User: What chemical problem does this site on the SCP2 sterol-binding domain-containing protein from an Acidimicrobiia bacterium pose for a 74-residue minibinder?

Advisor: It combines exposed hydrophobic side chains, rich in methionine, with backbone polar groups and charged residues. A binder must cover the former while satisfying any of the latter it buries. All structures and outcomes here are computed, and none is backed by experiment.

User: Here is the target: MTAQFLSDEWFEAANTALAADDGFQSAATGTELVLQFNVTDGPQGERHYTLVLDGEGGSVASGTHDDPDATITNNYDTAVAISKGDLNVQTAFITGKVKVDGNMAKIMMNVGALNAFASALSGLDASY

The starting binder, our first parent sequence: SEEELREFLEEFRRKYPEVYDEAERLARRYAEDPSSLGEIIRFLERLAERMSHEEQYDVFRAMLILMYFEKRKQ

The predicted pose of the binder on its target:
């Protein structure tokens, strides 16, 4: 079954893919980072989810976090483009397609882990 | 487009000439030696202590654009 992007089913598939992806696990090892993602203008309205890297691995969950290191906001079309690999994360930052609030230095320090996160999820079978 | 990135940098430079000069120097150094990333991190941390959240975002974006352009010169 193809999961709707950012649905509960999609988050379950995403967590399975993250756990199985050696590149992501390697990039997440030793990294402590909490990012809240806010995705606007999608077919299900505004969606929120949190990426947590706890030093040993990482996971995503629907919903907001009480104390994220940074909050990343972008519209649904941008989120889809990143998810499909059509838009590079760094390009999204420099072109202003994503808005960041919070600890910019921590984002800069961990761009590699963000790239690995996007890469690990690029193969998921999702509907948009 | 790259033209839009350059326009952003031109406006950024007019508003923050000293920050721009340091960011450009750091971007050039990083393009030559990626192990210098820590200098960029410390630069962003120092600026965060004295800038609003909107200013911090502009610096972050300018820093990334400068890193992008300097890397292409290598």
């Amino acid at each position: 079954m193809t999961a709707q992007f950012l649905s509960d089913e999609w988050f379950e598939a995403a967590n399975t893919a993250l756990a199985a992806d050696d590149g992501f696990q390697s990039a997440a090892t030793g990294t402590e980072l909490v990012l809240q993602f806010n995705v606007t203008d999608g077919p299900q309205g505004e969606r929120h989810y949190t990426l947590v890297l706890d030093g040993e691995g990482g996971s995503v969950a629907s919903g907001t976090h009480d104390d994220p290191d940074a909050t990343i906001t972008n519209n649904y079309d941008t989120a889809v483009a990143i998810s499909k690999g059509d838009l590079n994360v760094q390009t999204a930052f420099i072109t202003g397609k994503v808005k960041v609030d919070g600890n910019m230095a921590k984002i800069m320090m961990n761009v590699g882990a963000l790239n690995a996160f996007a890469s690990a999820l690029s193969g998921l079978d999702a509907s948009y | 487009s790259e033209e839009e990135l350059r326009e952003f940098l031109e406006e950024f430079r007019r508003k923050y000439p000293e920050v721009y000069d340091e960011a450009e120097r750091l971007a050039r150094r990083y393009a030559e030696d990626p192990s210098s990333l820590g200098e960029i991190i410390r630069f962003l941390e120092r600026l965060a202590e004295r800038m609003s959240h909107e200013e911090q975002y502009d610096v972050f974006r300018a820093m990334l654009i400068l890193m992008y352009f300097e890397k292409r010169k290598q």

Binder Leu37, in helix 3, only grazes target Met108. Rate leucine 37 to methionine: does it help, hurt or leave predicted binding unchanged?

Advisor: It hurts. Met37 does pack against Met108, so the contacts don't explain the loss.

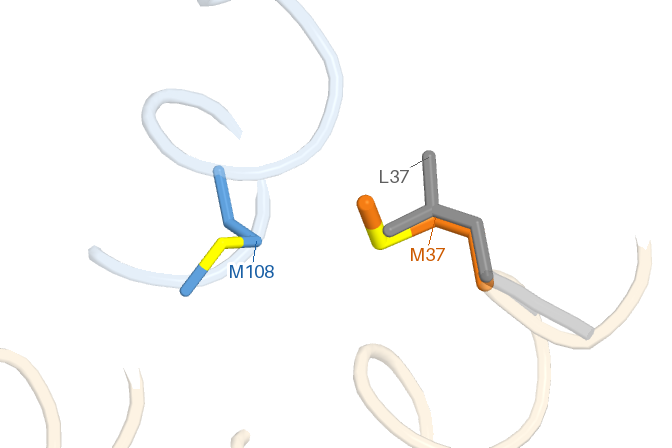
Leucine 37 to methionine near Met108, with the old side chain gray, the new one orange and target residues blue. Only one of the repeated predictions is pictured each time, with dashes for its possible hydrogen bonds; some don't hold up in repeat predictions, and the text doesn't count them.

User: Binder Tyr57, in helix 4, hydrogen-bonds to the target's Val98 backbone and rests on Lys99, Val100 and Met104. Does tyrosine 57 to tryptophan weaken predicted binding?

Advisor: Yes, greatly. Tryptophan keeps the packing and adds Val98, but loses the hydrogen bond. Binder Leu37 gains Met108, while Ile41 leaves Ala105 and Met108. The larger ring may shift the whole fit.

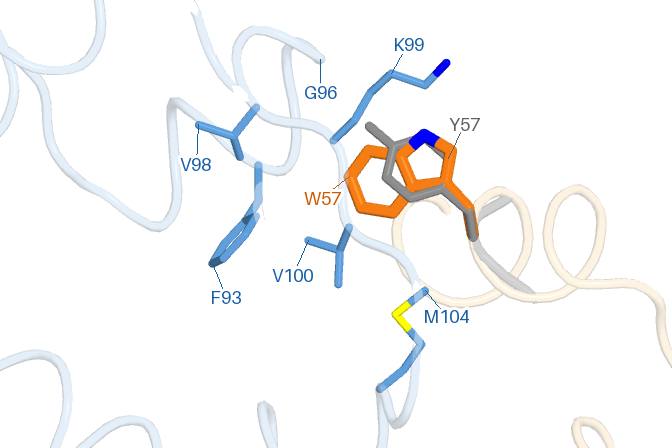
Tyrosine 57 to tryptophan beside target Val98, Lys99, Val100 and Met104.

User: Categorise tyrosine 57 to glycine, at that same strand contact: is it predicted to enhance affinity, reduce it or be neutral?

Advisor: Strongly affinity-reducing in the model. Glycine hardly reaches target Val100. Neighbouring binder residues pick up Met104 and Val100, but apparently cannot replace the ring and its hydrogen bond.

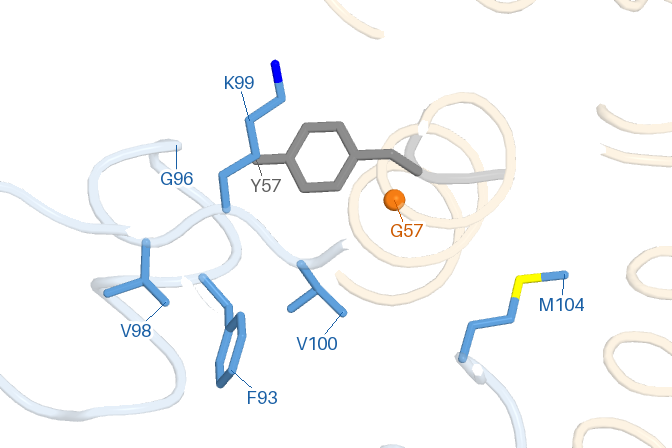
Tyrosine 57 to glycine beside target Val98, Val100 and Met104.

User: Binder Leu44, in helix 3, lies against target Ala105 and Met108. Does leucine 44 to glutamine hold the target more firmly than the parent sequence in the predictions?

Advisor: No, far less firmly, and no reliable complex emerges. A polar amide probably pays to shed water here without finding a partner.

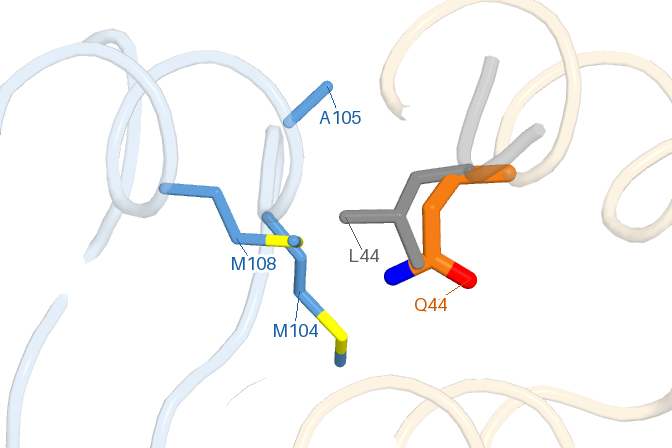
Leucine 44 to glutamine near target Met104, Ala105 and Met108.

User: Binder His53, in helix 4, touches and hydrogen-bonds to target Asp101. How does histidine 53 to arginine rate for predicted binding?

Advisor: It helps, and this variant becomes the parent sequence. Arg53 forms a salt bridge with Asp101 and packs on target Gly102. A dependable positive charge likely suits the carboxylate better than mostly neutral histidine does.

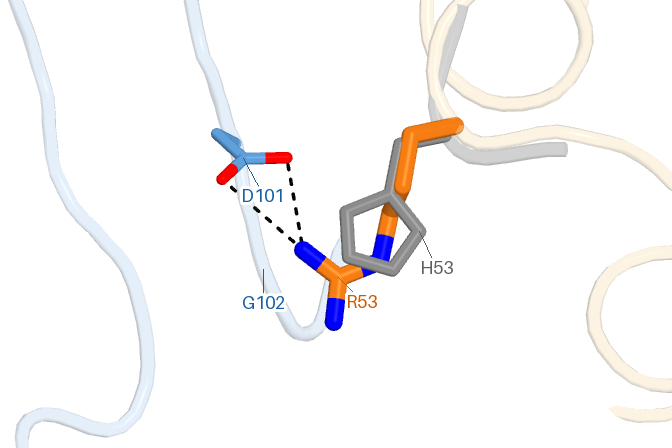
Histidine 53 to arginine beside target Asp101 and Gly102.

User: Binder Tyr57 still bonds to the target's Val98 backbone and packs by Lys99. Does tyrosine 57 to glutamate make a weaker binder in the model?

Advisor: Yes, much weaker, with no dependable docking. Despite the nearby lysine, a carboxylate seems a poor cover for target Val100 and Met104, and it cannot donate a hydrogen bond.

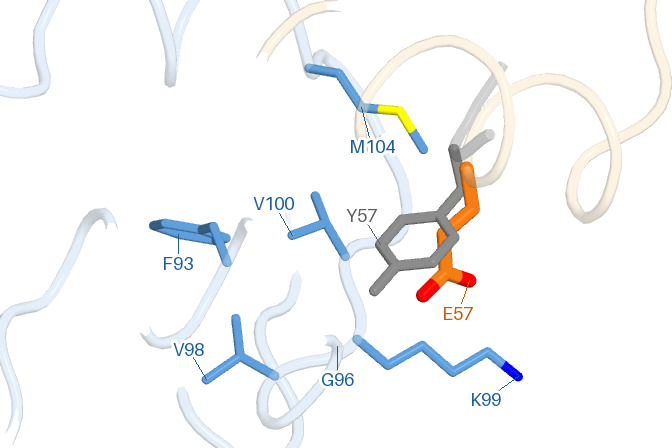
Tyrosine 57 to glutamate near target Val98, Lys99, Val100 and Met104.

User: Binder Arg61, in helix 4, packs on target Ile94 and Thr95 and hydrogen-bonds to their backbone. Which category of predicted affinity fits arginine 61 to glutamate?

Advisor: Sharply reduced, and the binder's placement becomes uncertain. Arginine probably donates to carbonyl oxygens at the end of this target helix, where a negative charge would be repelled.

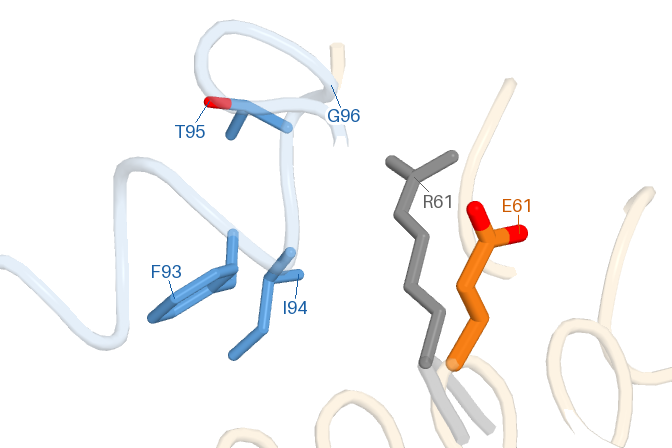
Arginine 61 to glutamate near target Ile94, Thr95 and Gly96.

User: Binder Leu64, in helix 4, touches target Phe93 and Met108. Is leucine 64 to phenylalanine expected to grip more firmly?

Advisor: No, much less firmly. The ring adds target Ile94, and other binder residues gain contacts, but Ile41 and Leu44 lose Ala105 and Tyr57 loses its hydrogen bond. Rigid bulk may lever the binder out of position.

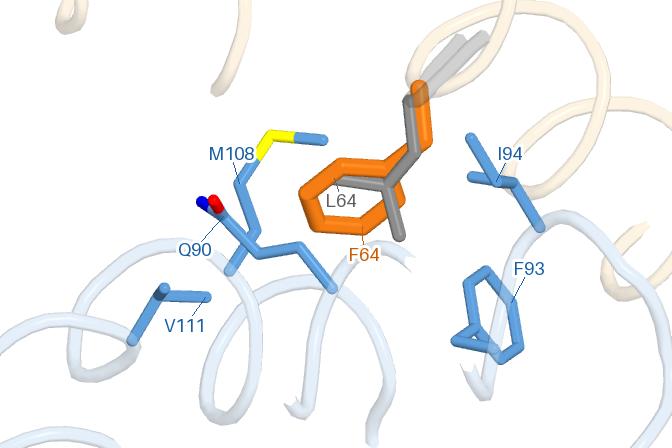
Leucine 64 to phenylalanine among target Phe93, Ile94 and Met108.

User: Binder Glu45, in helix 3, rests on target Ala105. Rate glutamate 45 to phenylalanine for predicted binding.

Advisor: It hurts badly. Phe45 still meets Ala105, and binder Leu37 and Leu64 gain contacts, but Ile40 and Ile41 lose Met108, and Ile41 also loses Ala105. The ring may displace helix 3.

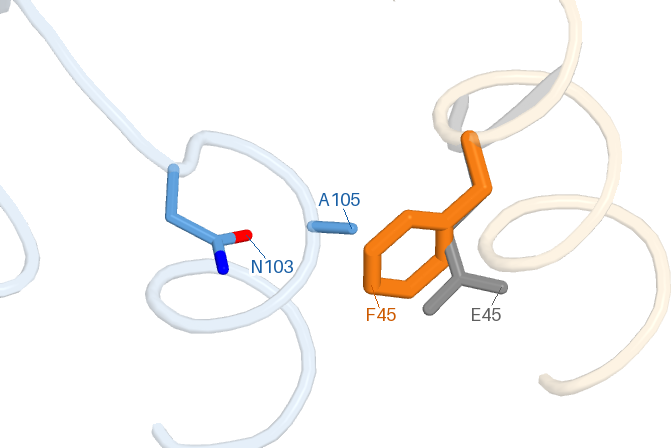
Glutamate 45 to phenylalanine beside target Asn103 and Ala105.

User: Back to binder Leu44, on target Ala105 and Met108: does leucine 44 to arginine weaken modelled binding?

Advisor: Yes, severely, and no convincing pose is found. Together with glutamine, this suggests the spot is too hydrophobic for a polar tip.

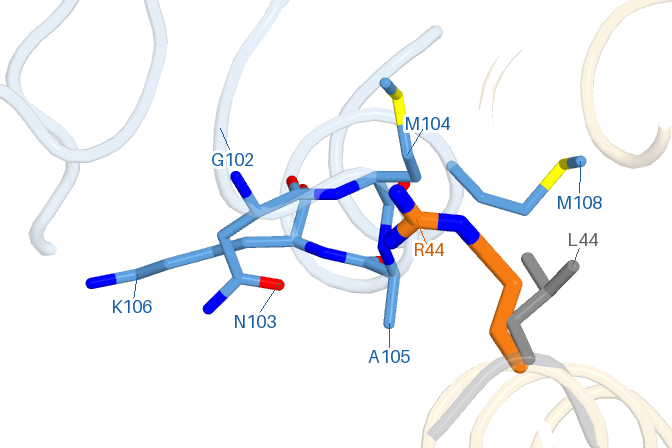
Leucine 44 to arginine, laid onto the earlier design's pose, near target Ala105, Lys106 and Met108.

User: Binder Ile40, in helix 3, packs against target Met108. Categorise isoleucine 40 to glutamate by predicted affinity.

Advisor: Strongly affinity-reducing, with no trustworthy bound arrangement. The mutation likely replaces useful hydrophobic cover with a charge that methionine cannot compensate.

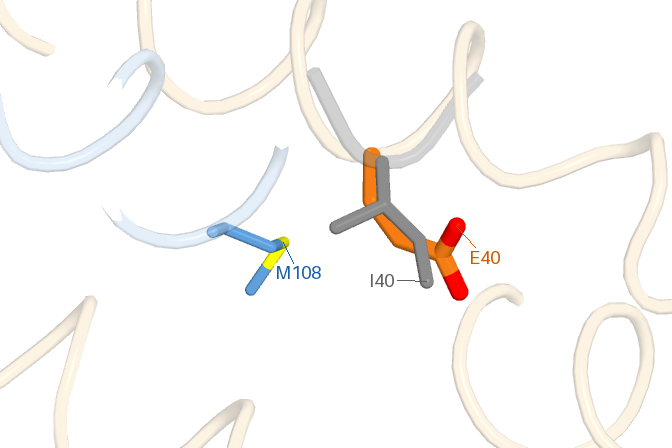
Isoleucine 40 to glutamate near target Met108.

User: Binder Arg61 both packs on and hydrogen-bonds to target Ile94 and Thr95. Does arginine 61 to isoleucine give a firmer predicted hold?

Advisor: No, a far looser one, without a settled pose. Isoleucine is hydrophobic but short and, like glutamate, has no side-chain donor, so reaching that backbone appears to matter.

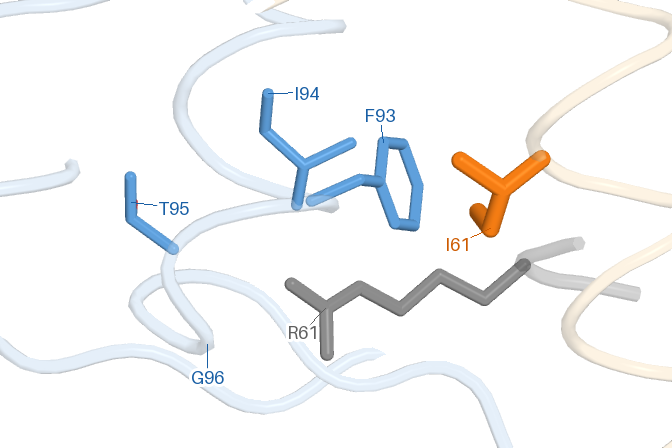
Arginine 61 to isoleucine near target Phe93, Ile94 and Thr95.

User: Binder Arg53 pairs with target Asp101 and touches Gly102. Does arginine 53 to lysine help, hurt or do neither in the model?

Advisor: It hurts. Lysine keeps the salt bridge and packs on Asp101, but gives up Gly102. Arginine's broad, flat tip may supply something beyond charge.

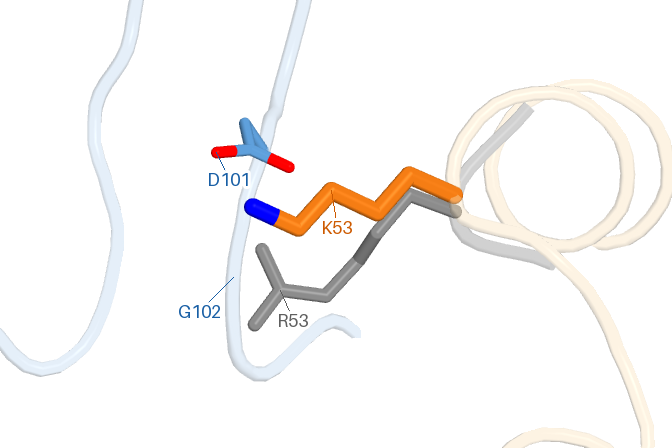
Arginine 53 to lysine beside target Asp101 and Gly102.

User: Binder Tyr57 lies over target Val100 and bonds to the Val98 backbone. Is tyrosine 57 to phenylalanine predicted to bind more weakly?

Advisor: Yes, far more weakly, and the docking is unreliable. Only the hydroxyl is removed, which points to its hydrogen bond as an anchor. Tryptophan, glycine and glutamate lack that group too.

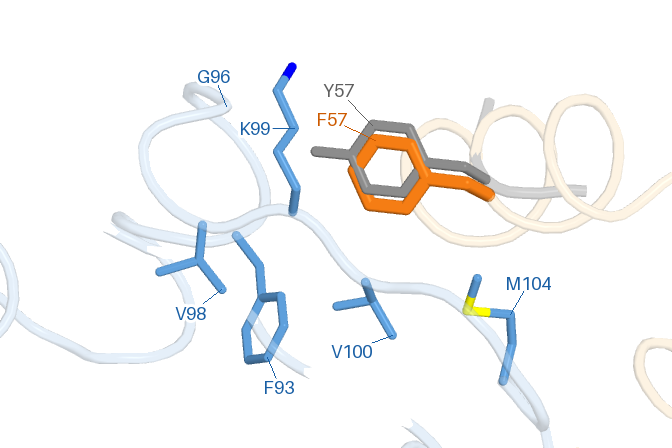
Tyrosine 57 to phenylalanine near target Val98, Lys99 and Val100.

User: With binder Ile40 packed on target Met108, how would you categorise isoleucine 40 to serine for predicted affinity?

Advisor: Affinity-reducing, though less so than glutamate. Serine only brushes Met108, and binder Leu37 picks up that contact. Losing hydrophobic cover seems costly, and adding a charge costlier.

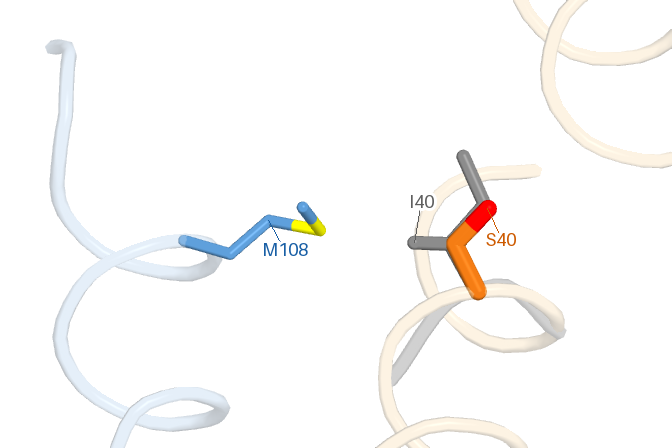
Isoleucine 40 to serine near target Met108.

User: Binder Ile65, in helix 4, touches target Ile94. Does isoleucine 65 to leucine tighten the modelled hold?

Advisor: No, it loosens it greatly. Leu65 keeps Ile94 and binder Leu64 gains it, but Arg61 loses its Ile94 packing and its bond to Thr95, and Ile40 leaves Met108. The changed branching may unsettle its neighbours.

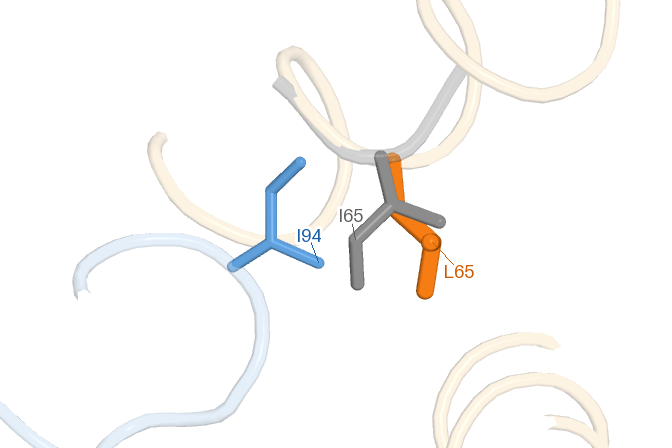
Isoleucine 65 to leucine beside target Ile94.

User: Binder Leu64 sits against target Phe93 and Met108. Rate leucine 64 to methionine for predicted binding.

Advisor: It helps greatly, and the variant becomes the parent sequence. Met64 keeps both contacts and extends to target Gln90. Its slim, flexible chain can probably follow a surface that phenylalanine's ring crowds.

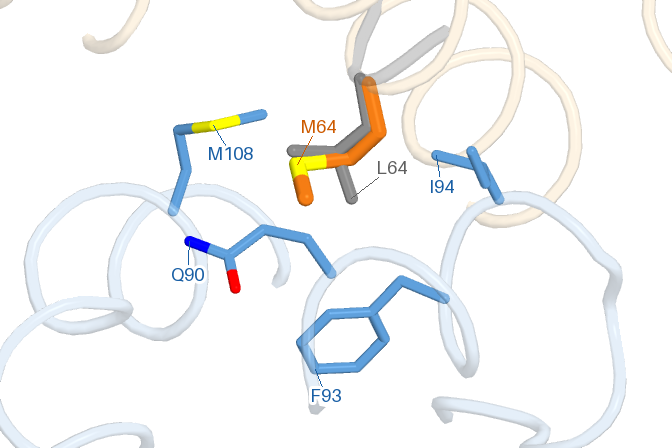
Leucine 64 to methionine among target Gln90, Phe93, Ile94 and Met108.

User: Binder Glu24, in helix 2, has no lasting target contact. Does glutamate 24 to leucine weaken predicted binding?

Advisor: Yes, greatly, though Leu24 also stays clear of the target. Binder Ile40 and Ile41 lose Met108, and Ile41 loses Ala105, while Leu37, Tyr57 and Arg61 gain contacts. The effect seems indirect, perhaps through the binder's own helix packing.

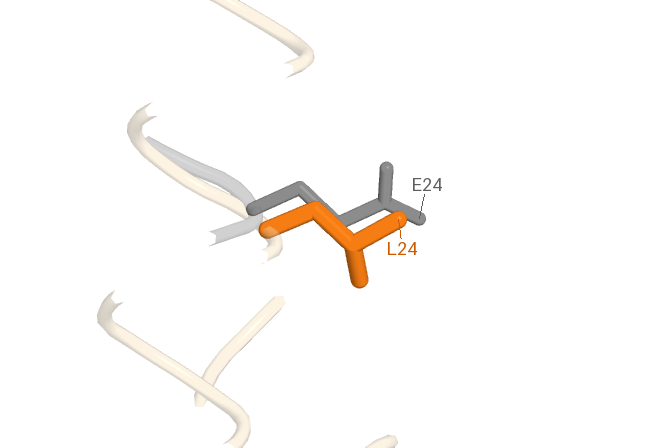
Glutamate 24 to leucine, with no target residue close enough to draw.

User: Binder Glu2, in helix 1, makes no persistent target contact. Categorise glutamate 2 to aspartate by predicted affinity.

Advisor: About neutral, so the parent sequence stays. Asp2 likewise has no steady contact, and it keeps the same charge, which probably explains the tolerance.

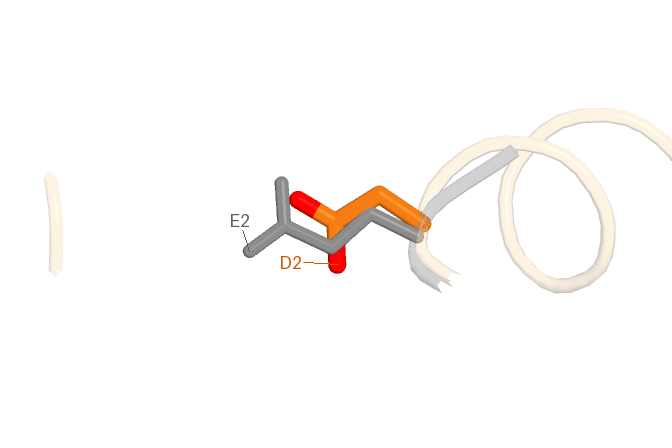
Glutamate 2 to aspartate, with no target residue near enough to show.

User: Which design comes out best overall?

Advisor: The one carrying histidine 53 to arginine and leucine 64 to methionine. Its modelled interface is confident, and its predicted binding is far better than the starting binder's.

Its sequence: SEEELREFLEEFRRKYPEVYDEAERLARRYAEDPSSLGEIIRFLERLAERMSREEQYDVFRAMMILMYFEKRKQ

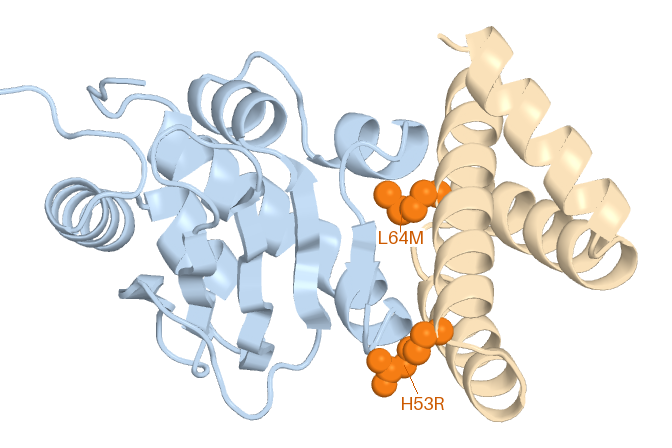
The whole final complex, with the target pale blue, the binder pale orange and the side chains changed from the start as orange spheres.

User: What does this target want from a binder?

Advisor: The predictions favor closely fitted hydrophobic packing flanked by specific polar contacts. On binder helix 4, they favor arginine at 53 for target Asp101, tyrosine at 57 for the Val98 backbone, and arginine at 61 for the Ile94 and Thr95 backbone. Flexible methionine is preferred at 64, against target Gln90, Phe93 and Met108, and isoleucine at 65, against Ile94. On helix 3, aliphatic Ile40 and Leu44 cover target Met108, with Leu44 also on Ala105.

Binder Ile41, Phe60, Met63 and Met67 also surround target Met108, and Leu5 and Tyr68 touch Ile94, although no variant tests them.

The predictions argue against polar or charged side chains at binder positions 40 and 44, phenylalanine at 45 or 64, and losing the hydrogen-bond donors at 57 and 61. They also warn against assuming that an extra contact, a similar side chain or a position away from the interface makes a mutation safe.